Changes to a minibinder against a Nocardioides winged helix-turn-helix regulator

The surface this binder covers runs along a helix and an adjoining loop of a winged helix-turn-helix transcriptional regulator from Nocardioides. It combines exposed tryptophans, small polar and aliphatic side chains, and several positive charges. All structures here are computed, as is every judgment of whether a change strengthens, weakens or maintains binding; nothing was measured.

Target sequence: MIKVQNISLDPDTRRAWKGQDEVALSRKEFDLVHALITRAGDIVTRDELMRDVWHTSFWTSSKTIDVHLGWVRRKLGDDSRRPHLITTIRGKGLRFEKSEPAA

Starting binder sequence: SRKRRRVLRKVIEFAEKKFGEDNPPVKELRELFREIGDDDIDMKDFIEILLDFLKNNAKFGPKDEEMARYIKELEELLQ

A model of the two together, with the target as the first chain:
């Protein structure tokens, strides 16, 4: 069980929760969140995500990452304009935040 | 819609023929197609992924008129 903020993932059962509420993530949505949350606080590059989640060097563009990120944000209640869970670091990659940003 | 889903299925079948069913990005496109619902947002998102896949591959191979037609057809679906 991995927990950061109010998000919990169980890699063995592939189940996810927001607080006490279970969230149904697709296979790629789970793999995307898992790749980010295991490295919470660090930037995971788009190339790393394509390799680790989509198992390809460059056959699928970063568009699939952005679309899946949007779906994940919607399911986890993250605000795409001011995210508190997953931040896009322009030109670098994505970061799962260890704690909510200060208000 | 049923019309958009029919077109998407044909484009995925084309990609499978051209790039191979076992090609990892092609397998992921087929799987994603099975998982998406008929929600307009999800359909448009999938069309954008598929379109981006085809456009990237059009840059790096011999000219393919069938692929160019599917790219145009997908672009029209986004209207």

The starting binder presents its second and third helices to the target. From helix 2, P25 rests on target W59 and L32 on target W71, while E28 and E31 pair with target K28 and R27. From helix 3, D45, E48, I49, D52 and F53 meet target W59, S61, K63, T64, V67 and W71. Each step changes the binder and is compared with the baseline, the best design up to that point.

1. The first step makes E35N/N56K. E35, in helix 2, only grazes target S26, and N56, in helix 3, has no stable contact. Predicted binding is reduced, and the variant cannot be placed reliably on the target. Both changes make the binder more positive, which may suit this basic surface poorly, but the old contacts explain little.

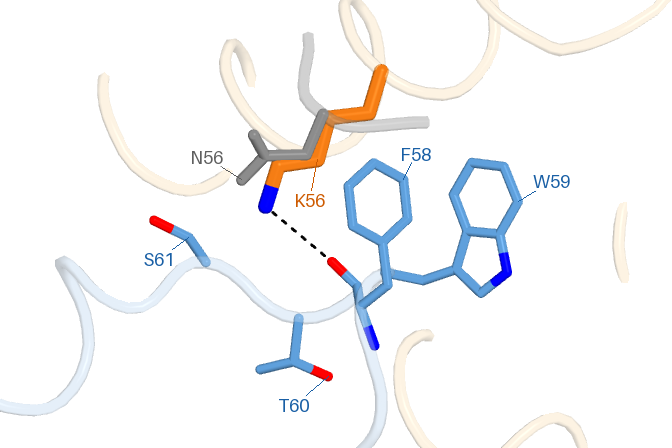
N56K beside target F58, W59, T60 and S61, with the old side chain gray, the new one orange and target residues blue. Only one of the repeated predictions is pictured each time, with dashes for its possible hydrogen bonds; the description keeps to bonds found in a majority of the models.

2. E48Y/D52S replaces two acids in helix 3. E48 forms a salt bridge with target K63, while D52 lies against that lysine and hydrogen-bonds to target S61. The calculation strongly disfavors the pair and gives no dependable arrangement of the complex. Removing both negative charges beside the lysine is a plausible cause, as is the bulk of tyrosine.

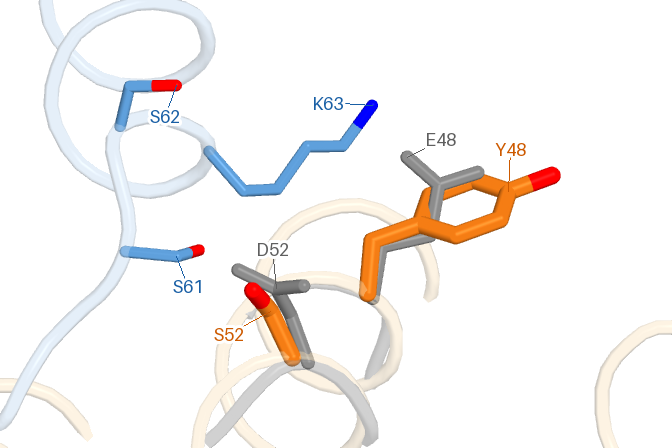
E48Y/D52S laid onto the earlier pose, near target S61, S62 and K63.

3. In L32F/N56V, the helix 2 leucine that rests on target W71 becomes aromatic, and the unengaged N56 becomes branched and nonpolar. The variant is inferior by the score, and its position is uncertain. Phenylalanine may crowd the target helix, or valine, a modest helix former, may unsettle the binder.

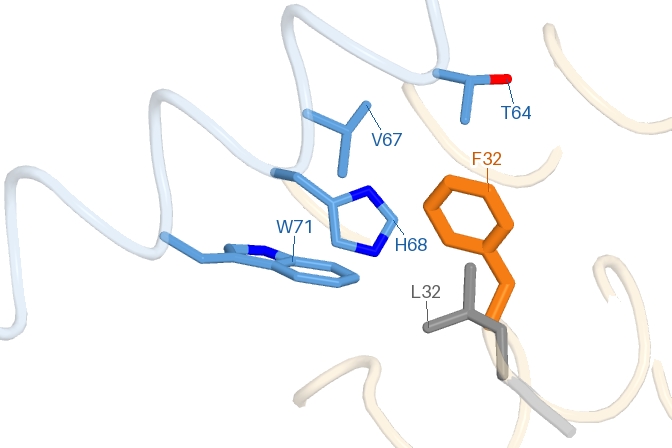
L32F with target T64, V67, H68 and W71.

4. E31W/I36F introduces two aromatic rings. E31 pairs with target R27, and I36, in the loop after helix 2, has no lasting contact. This step is disfavored by the calculation, which yields no trustworthy pose. A salt bridge is given up, and the rings apparently offer too little in return.

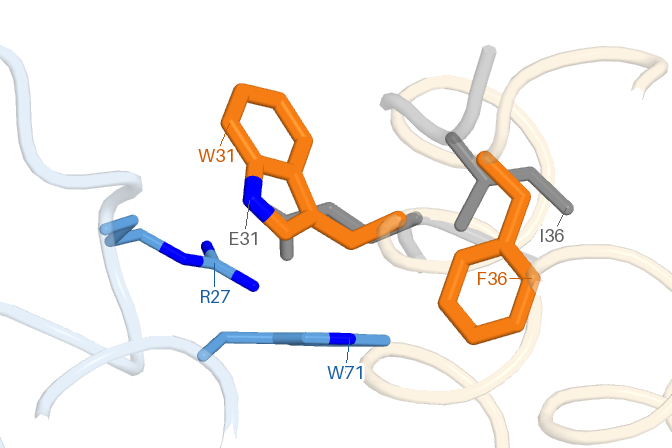
E31W/I36F with target R27 and W71.

5. D52N/N57D moves a negative charge along helix 3, from a residue touching target S61 and K63 to one with no regular partner. Predicted binding is reduced, with no well-defined docking. Since net charge is preserved, the placement of the acid may matter: it may be missed at 52 or unwelcome at 57.

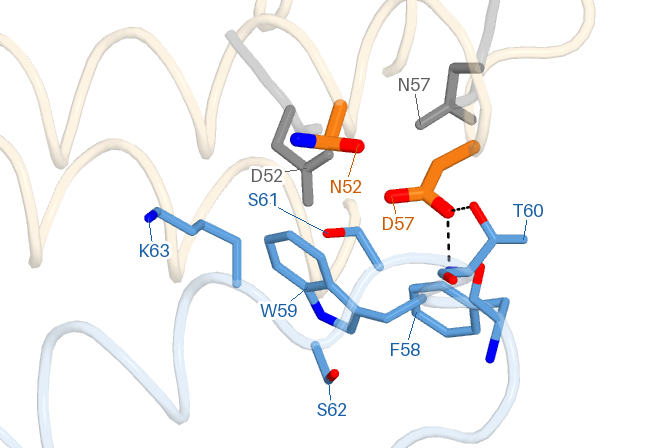
D52N/N57D with target residues F58 through K63.

6. E28S/E31R alters the acidic pair in helix 2. E28 lies against target K28 and W54 and forms a salt bridge with the lysine; E31 does so with target R27. The result is far inferior by the score, and the binder finds no clear seat. Losing both bridges while placing arginine near two basic residues probably turns attraction into repulsion.

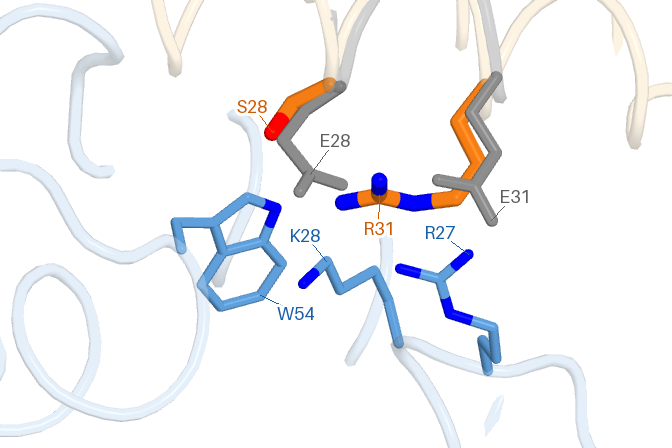
E28S/E31R laid onto the earlier pose, near target R27, K28 and W54.

7. N56K/N57M lengthens two helix 3 side chains, neither of which contacts the target consistently. Predicted binding is improved, and this becomes the baseline. K56 hydrogen-bonds to the backbone of target F58 and lies against F58 and W59, while M57 also meets W59. The pose shifts: binder E35, I36 and D42 reach target W71, D45 leaves it, and E28 keeps its bridge to target K28 with less packing. Long, flexible chains probably suit these exposed rings. N56K also appeared in step 1, so its effect seems to depend on its partner, or the gain comes from M57.

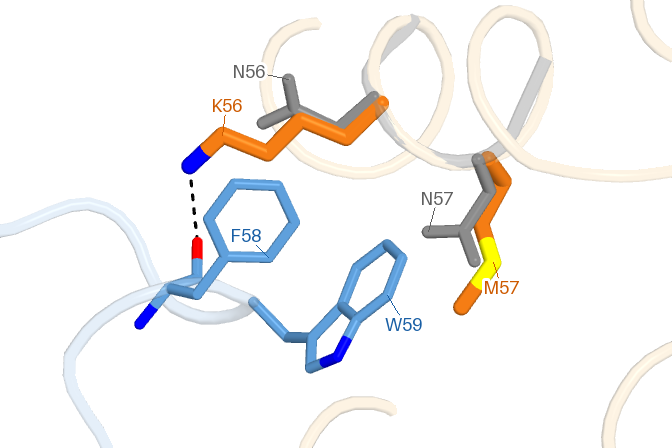
N56K/N57M with target F58 and W59, the old binder laid onto the new pose.

8. E28R/D52N changes one acid in each interface helix. E28 bridges to target K28 and touches W54, and D52 now rests on target S61. The calculation heavily disfavors the variant, leaving its placement unresolved. Arginine facing lysine is a likely problem, although D52N, also present in step 5, may contribute.

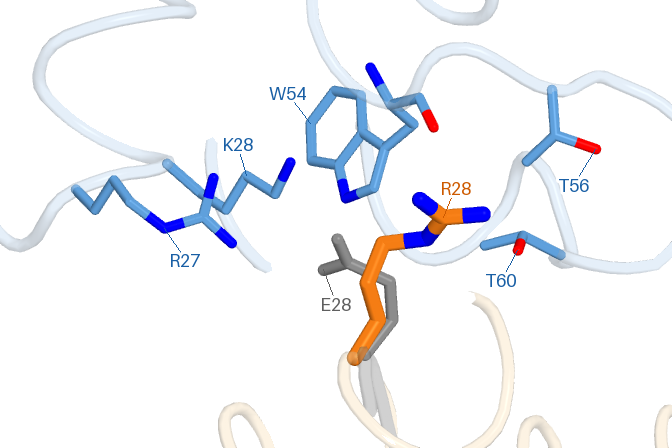
E28R laid onto the earlier pose, near target R27, K28 and W54.

9. With E48K/F53L, helix 3 exchanges the glutamate paired with target K63 and a phenylalanine that brushes target W59. Predicted binding is greatly reduced, and no reliable complex emerges. Repulsion between the two lysines is a reasonable explanation, but the loss of the ring cannot be assessed separately.

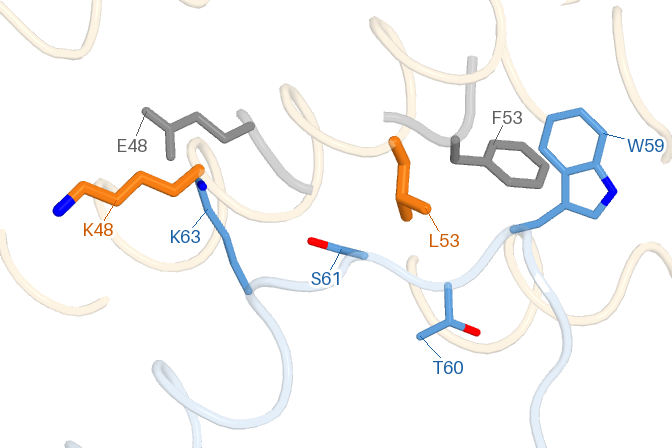
E48K/F53L with target W59, T60, S61 and K63.

10. P25A alone replaces the helix 2 proline that rests on target W59. It is inferior by the score. Alanine still touches W59, binder I49 gains target V67, and D52 hydrogen-bonds to target S61. However, E35 loses target W71, and D45 loses its packing and salt bridge with target K63. The cost may come from this small rearrangement, since the local contact survives.

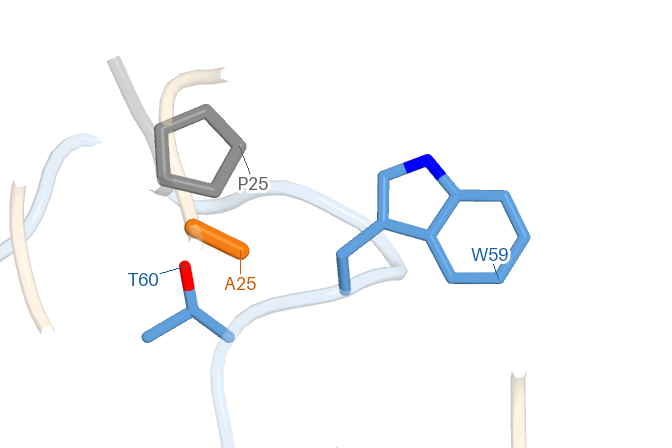
P25A with target W59 and T60.

11. P25H/I49A enlarges the residue on target W59 and shortens the helix 3 isoleucine that lies across target S61, K63 and T64. Predicted binding is sharply reduced, and the pose becomes uncertain. Alanine probably leaves a gap in the middle of the interface, and histidine may also fit poorly.

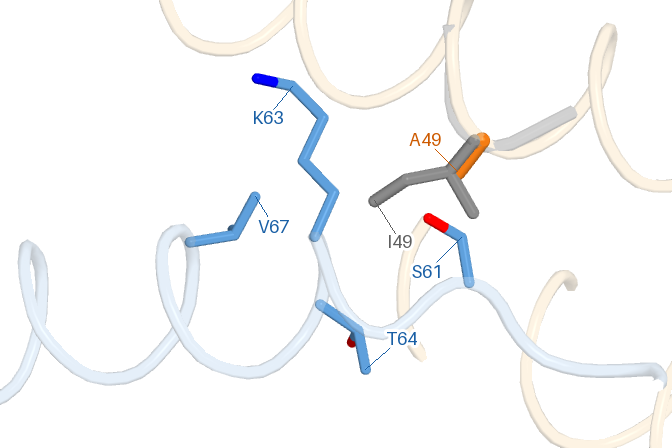
I49A laid onto the earlier pose, near target S61, K63, T64 and V67.

12. D45L puts a nonpolar side chain in helix 3 where aspartate touches target V67 and K63 and forms a salt bridge with the latter. The calculation favors it, and it is carried forward. L45 keeps only the contact with V67. Covering a valine with leucine instead of a carboxylate is apparently worth more than the lost bridge.

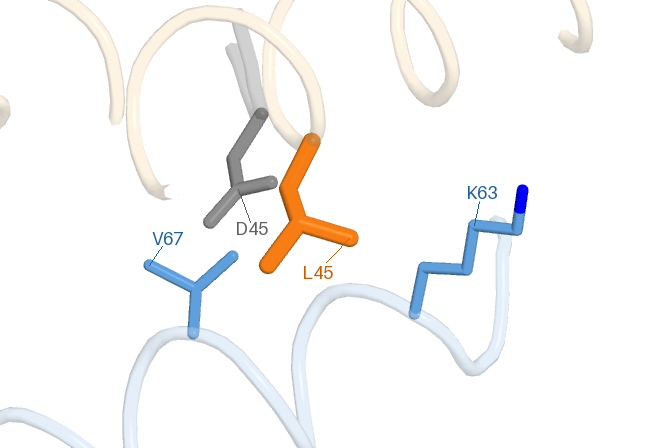
D45L with target K63 and V67.

13. E35D/L45Y shortens the glutamate on target W71 and enlarges the leucine on target V67. The pair is inferior by the score. D35 still meets W71, and Y45 touches target D66 as well as V67. Binder D52 gains a hydrogen bond to target S61 and takes over the bridge to target K63 from E48. Tyrosine may fit less well, or aspartate may weaken helix 2; the contacts do not settle it.

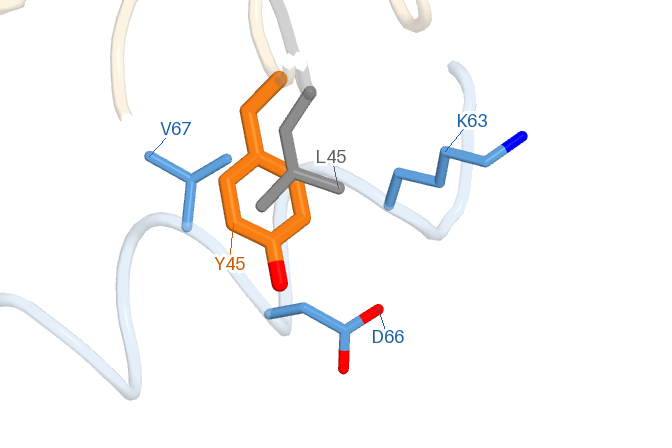
L45Y with target K63, D66 and V67.

14. P25I/D42V replaces the proline on target W59 and a helix 3 aspartate that packs against and hydrogen-bonds to target W71 while pairing with R74. Predicted binding is reduced. I25 stays on W59, but V42 only skims target V67 and W71. Binder L45 reaches target K63, and E48 loses its bridge there. Valine cannot supply either of the aspartate's polar interactions, which likely contributes to the decline.

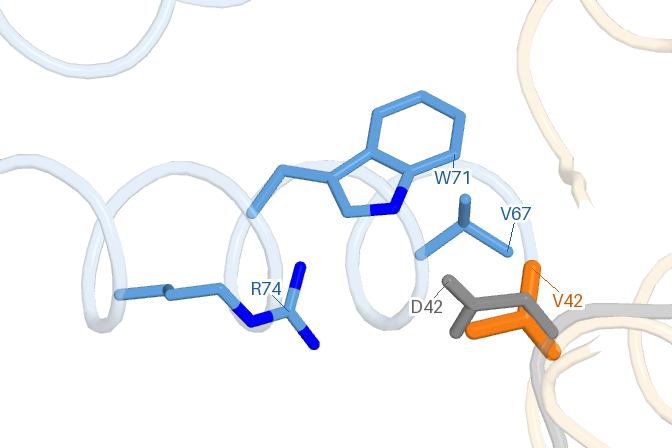
D42V with target V67, W71 and R74.

15. P25A/L32I changes the helix 2 residues resting on target W59 and W71, respectively. The variant is superior by the score and becomes the baseline. A25 keeps W59, and I32 touches target H68 as well as W71. Binder E28 gains hydrogen bonds to target W54 and T64, L45 reaches target D66, and E48 loses its bridge to target K63. Helix 2 seems to sit more snugly. Step 10 hints that L32I is responsible, but it used an earlier baseline, and L32I is never tried alone.

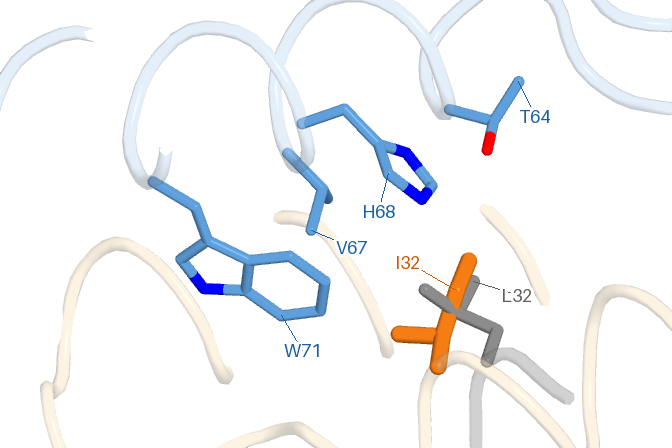
L32I with target T64, V67, H68 and W71.

16. N23M/K63G changes two binder loop residues, neither in steady contact with the target. Predicted binding is improved, and both changes are kept. M23 reaches target W59, while binder G63 makes no lasting contact. More nonpolar cover for the tryptophan is a plausible reason, though glycine could help through loop geometry or by removing a positive charge.

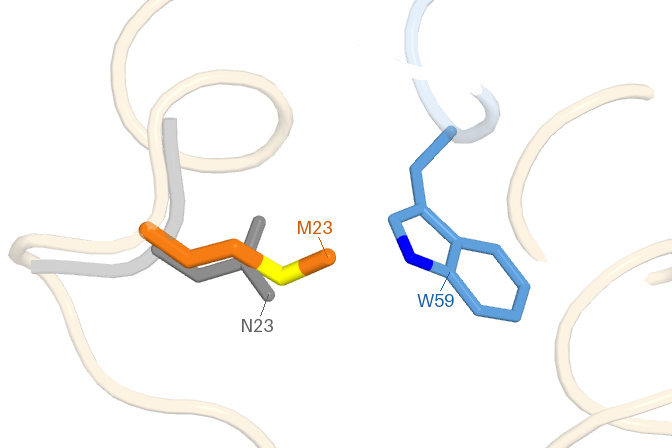
N23M with target W59.

17. E48Q neutralizes the glutamate lying against target K63. Predicted binding is essentially unchanged, so the baseline keeps E48. Glutamine makes the same contact. With the salt bridge already gone, the length of this side chain seems to matter more than its negative charge.

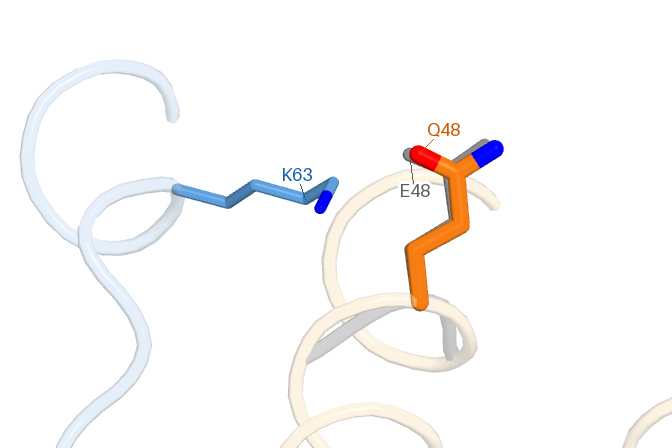
E48Q with target K63.

18. F46L shrinks a helix 3 residue that has no consistent target partner. The two designs are about equal by the score, and F46 stays. L46 also remains clear of the target, and binder I36 loses target W71. Neither the ring nor that contact appears essential here.

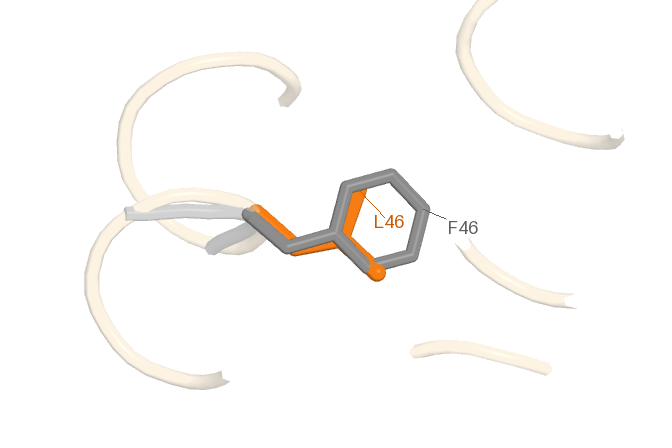
F46L, with no target residue close enough to be drawn.

19. E35N/I36M replaces two neighbors that both rest on target W71. The calculation disfavors the step. N35 keeps the contact, but M36 is only marginally in reach. Binder E28 gains a hydrogen bond to target H68, I32 meets target V67, and L45 meets target K63. Meanwhile, E28 and E31 both lose salt bridges to target K28, and I49 leaves target T64. These indirect losses may outweigh the gains.

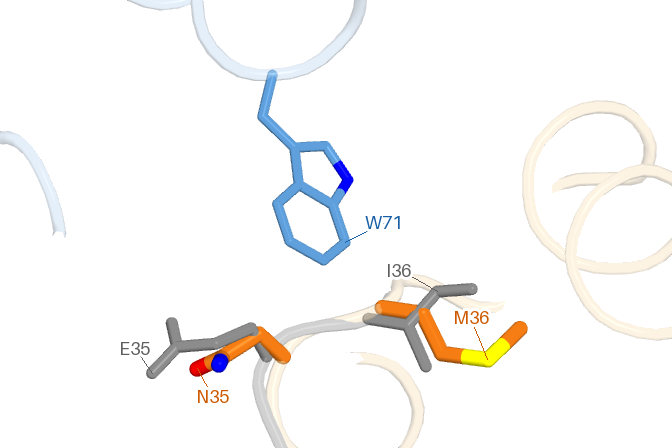
E35N/I36M with target W71.

The best design is that of step 16, carrying N23M/P25A/L32I/D45L/N56K/N57M/K63G. It is far superior to the start by the score, and its interface is predicted with confidence.

Final binder sequence: SRKRRRVLRKVIEFAEKKFGEDMPAVKELREIFREIGDDDIDMKLFIEILLDFLKKMAKFGPGDEEMARYIKELEELLQ

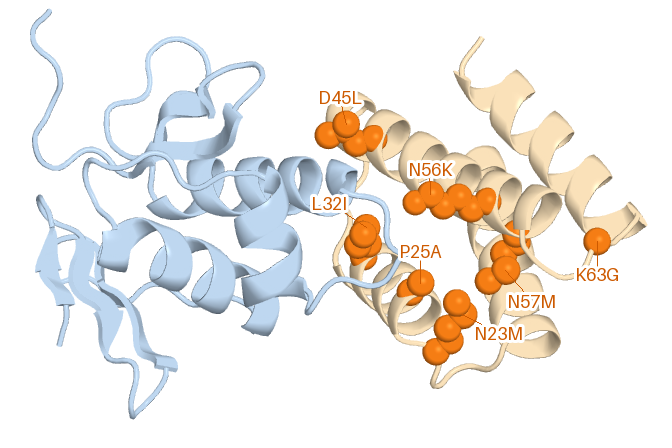
The whole final complex, with the target pale blue, the binder pale orange and side chains that differ from the start as orange spheres.

The predictions favor generous nonpolar cover for the target's aromatic loop. Binder M23, A25, F53, K56 and M57 surround target W59, while K56 and F60 meet target F58, the lysine also bonding to its backbone. Along the target helix they favor medium-sized aliphatic residues: L45 on target V67 and D66, I49 on target S61, K63 and T64, and I32 on target H68. Binder E35 and I36 lie against target W71.

Around this center, the predictions favor acids facing the target's basic residues: E28 and E31 at target K28, D52 at target K63 and S61, and D39 and D42 at target R74, with D42 also bonding to W71. Glutamine serves as well as glutamate at binder position 48, and leucine is tolerated at 46. The changes to avoid are positive charges at 28, 31 or 48, aromatic rings at 31, 32, 36, 45 or 48, a shortened side chain at 49, and loss of the acid at 35, 42 or 52. Each of these cautions comes from paired changes, so they are less certain than the predicted preference for leucine over aspartate at 45.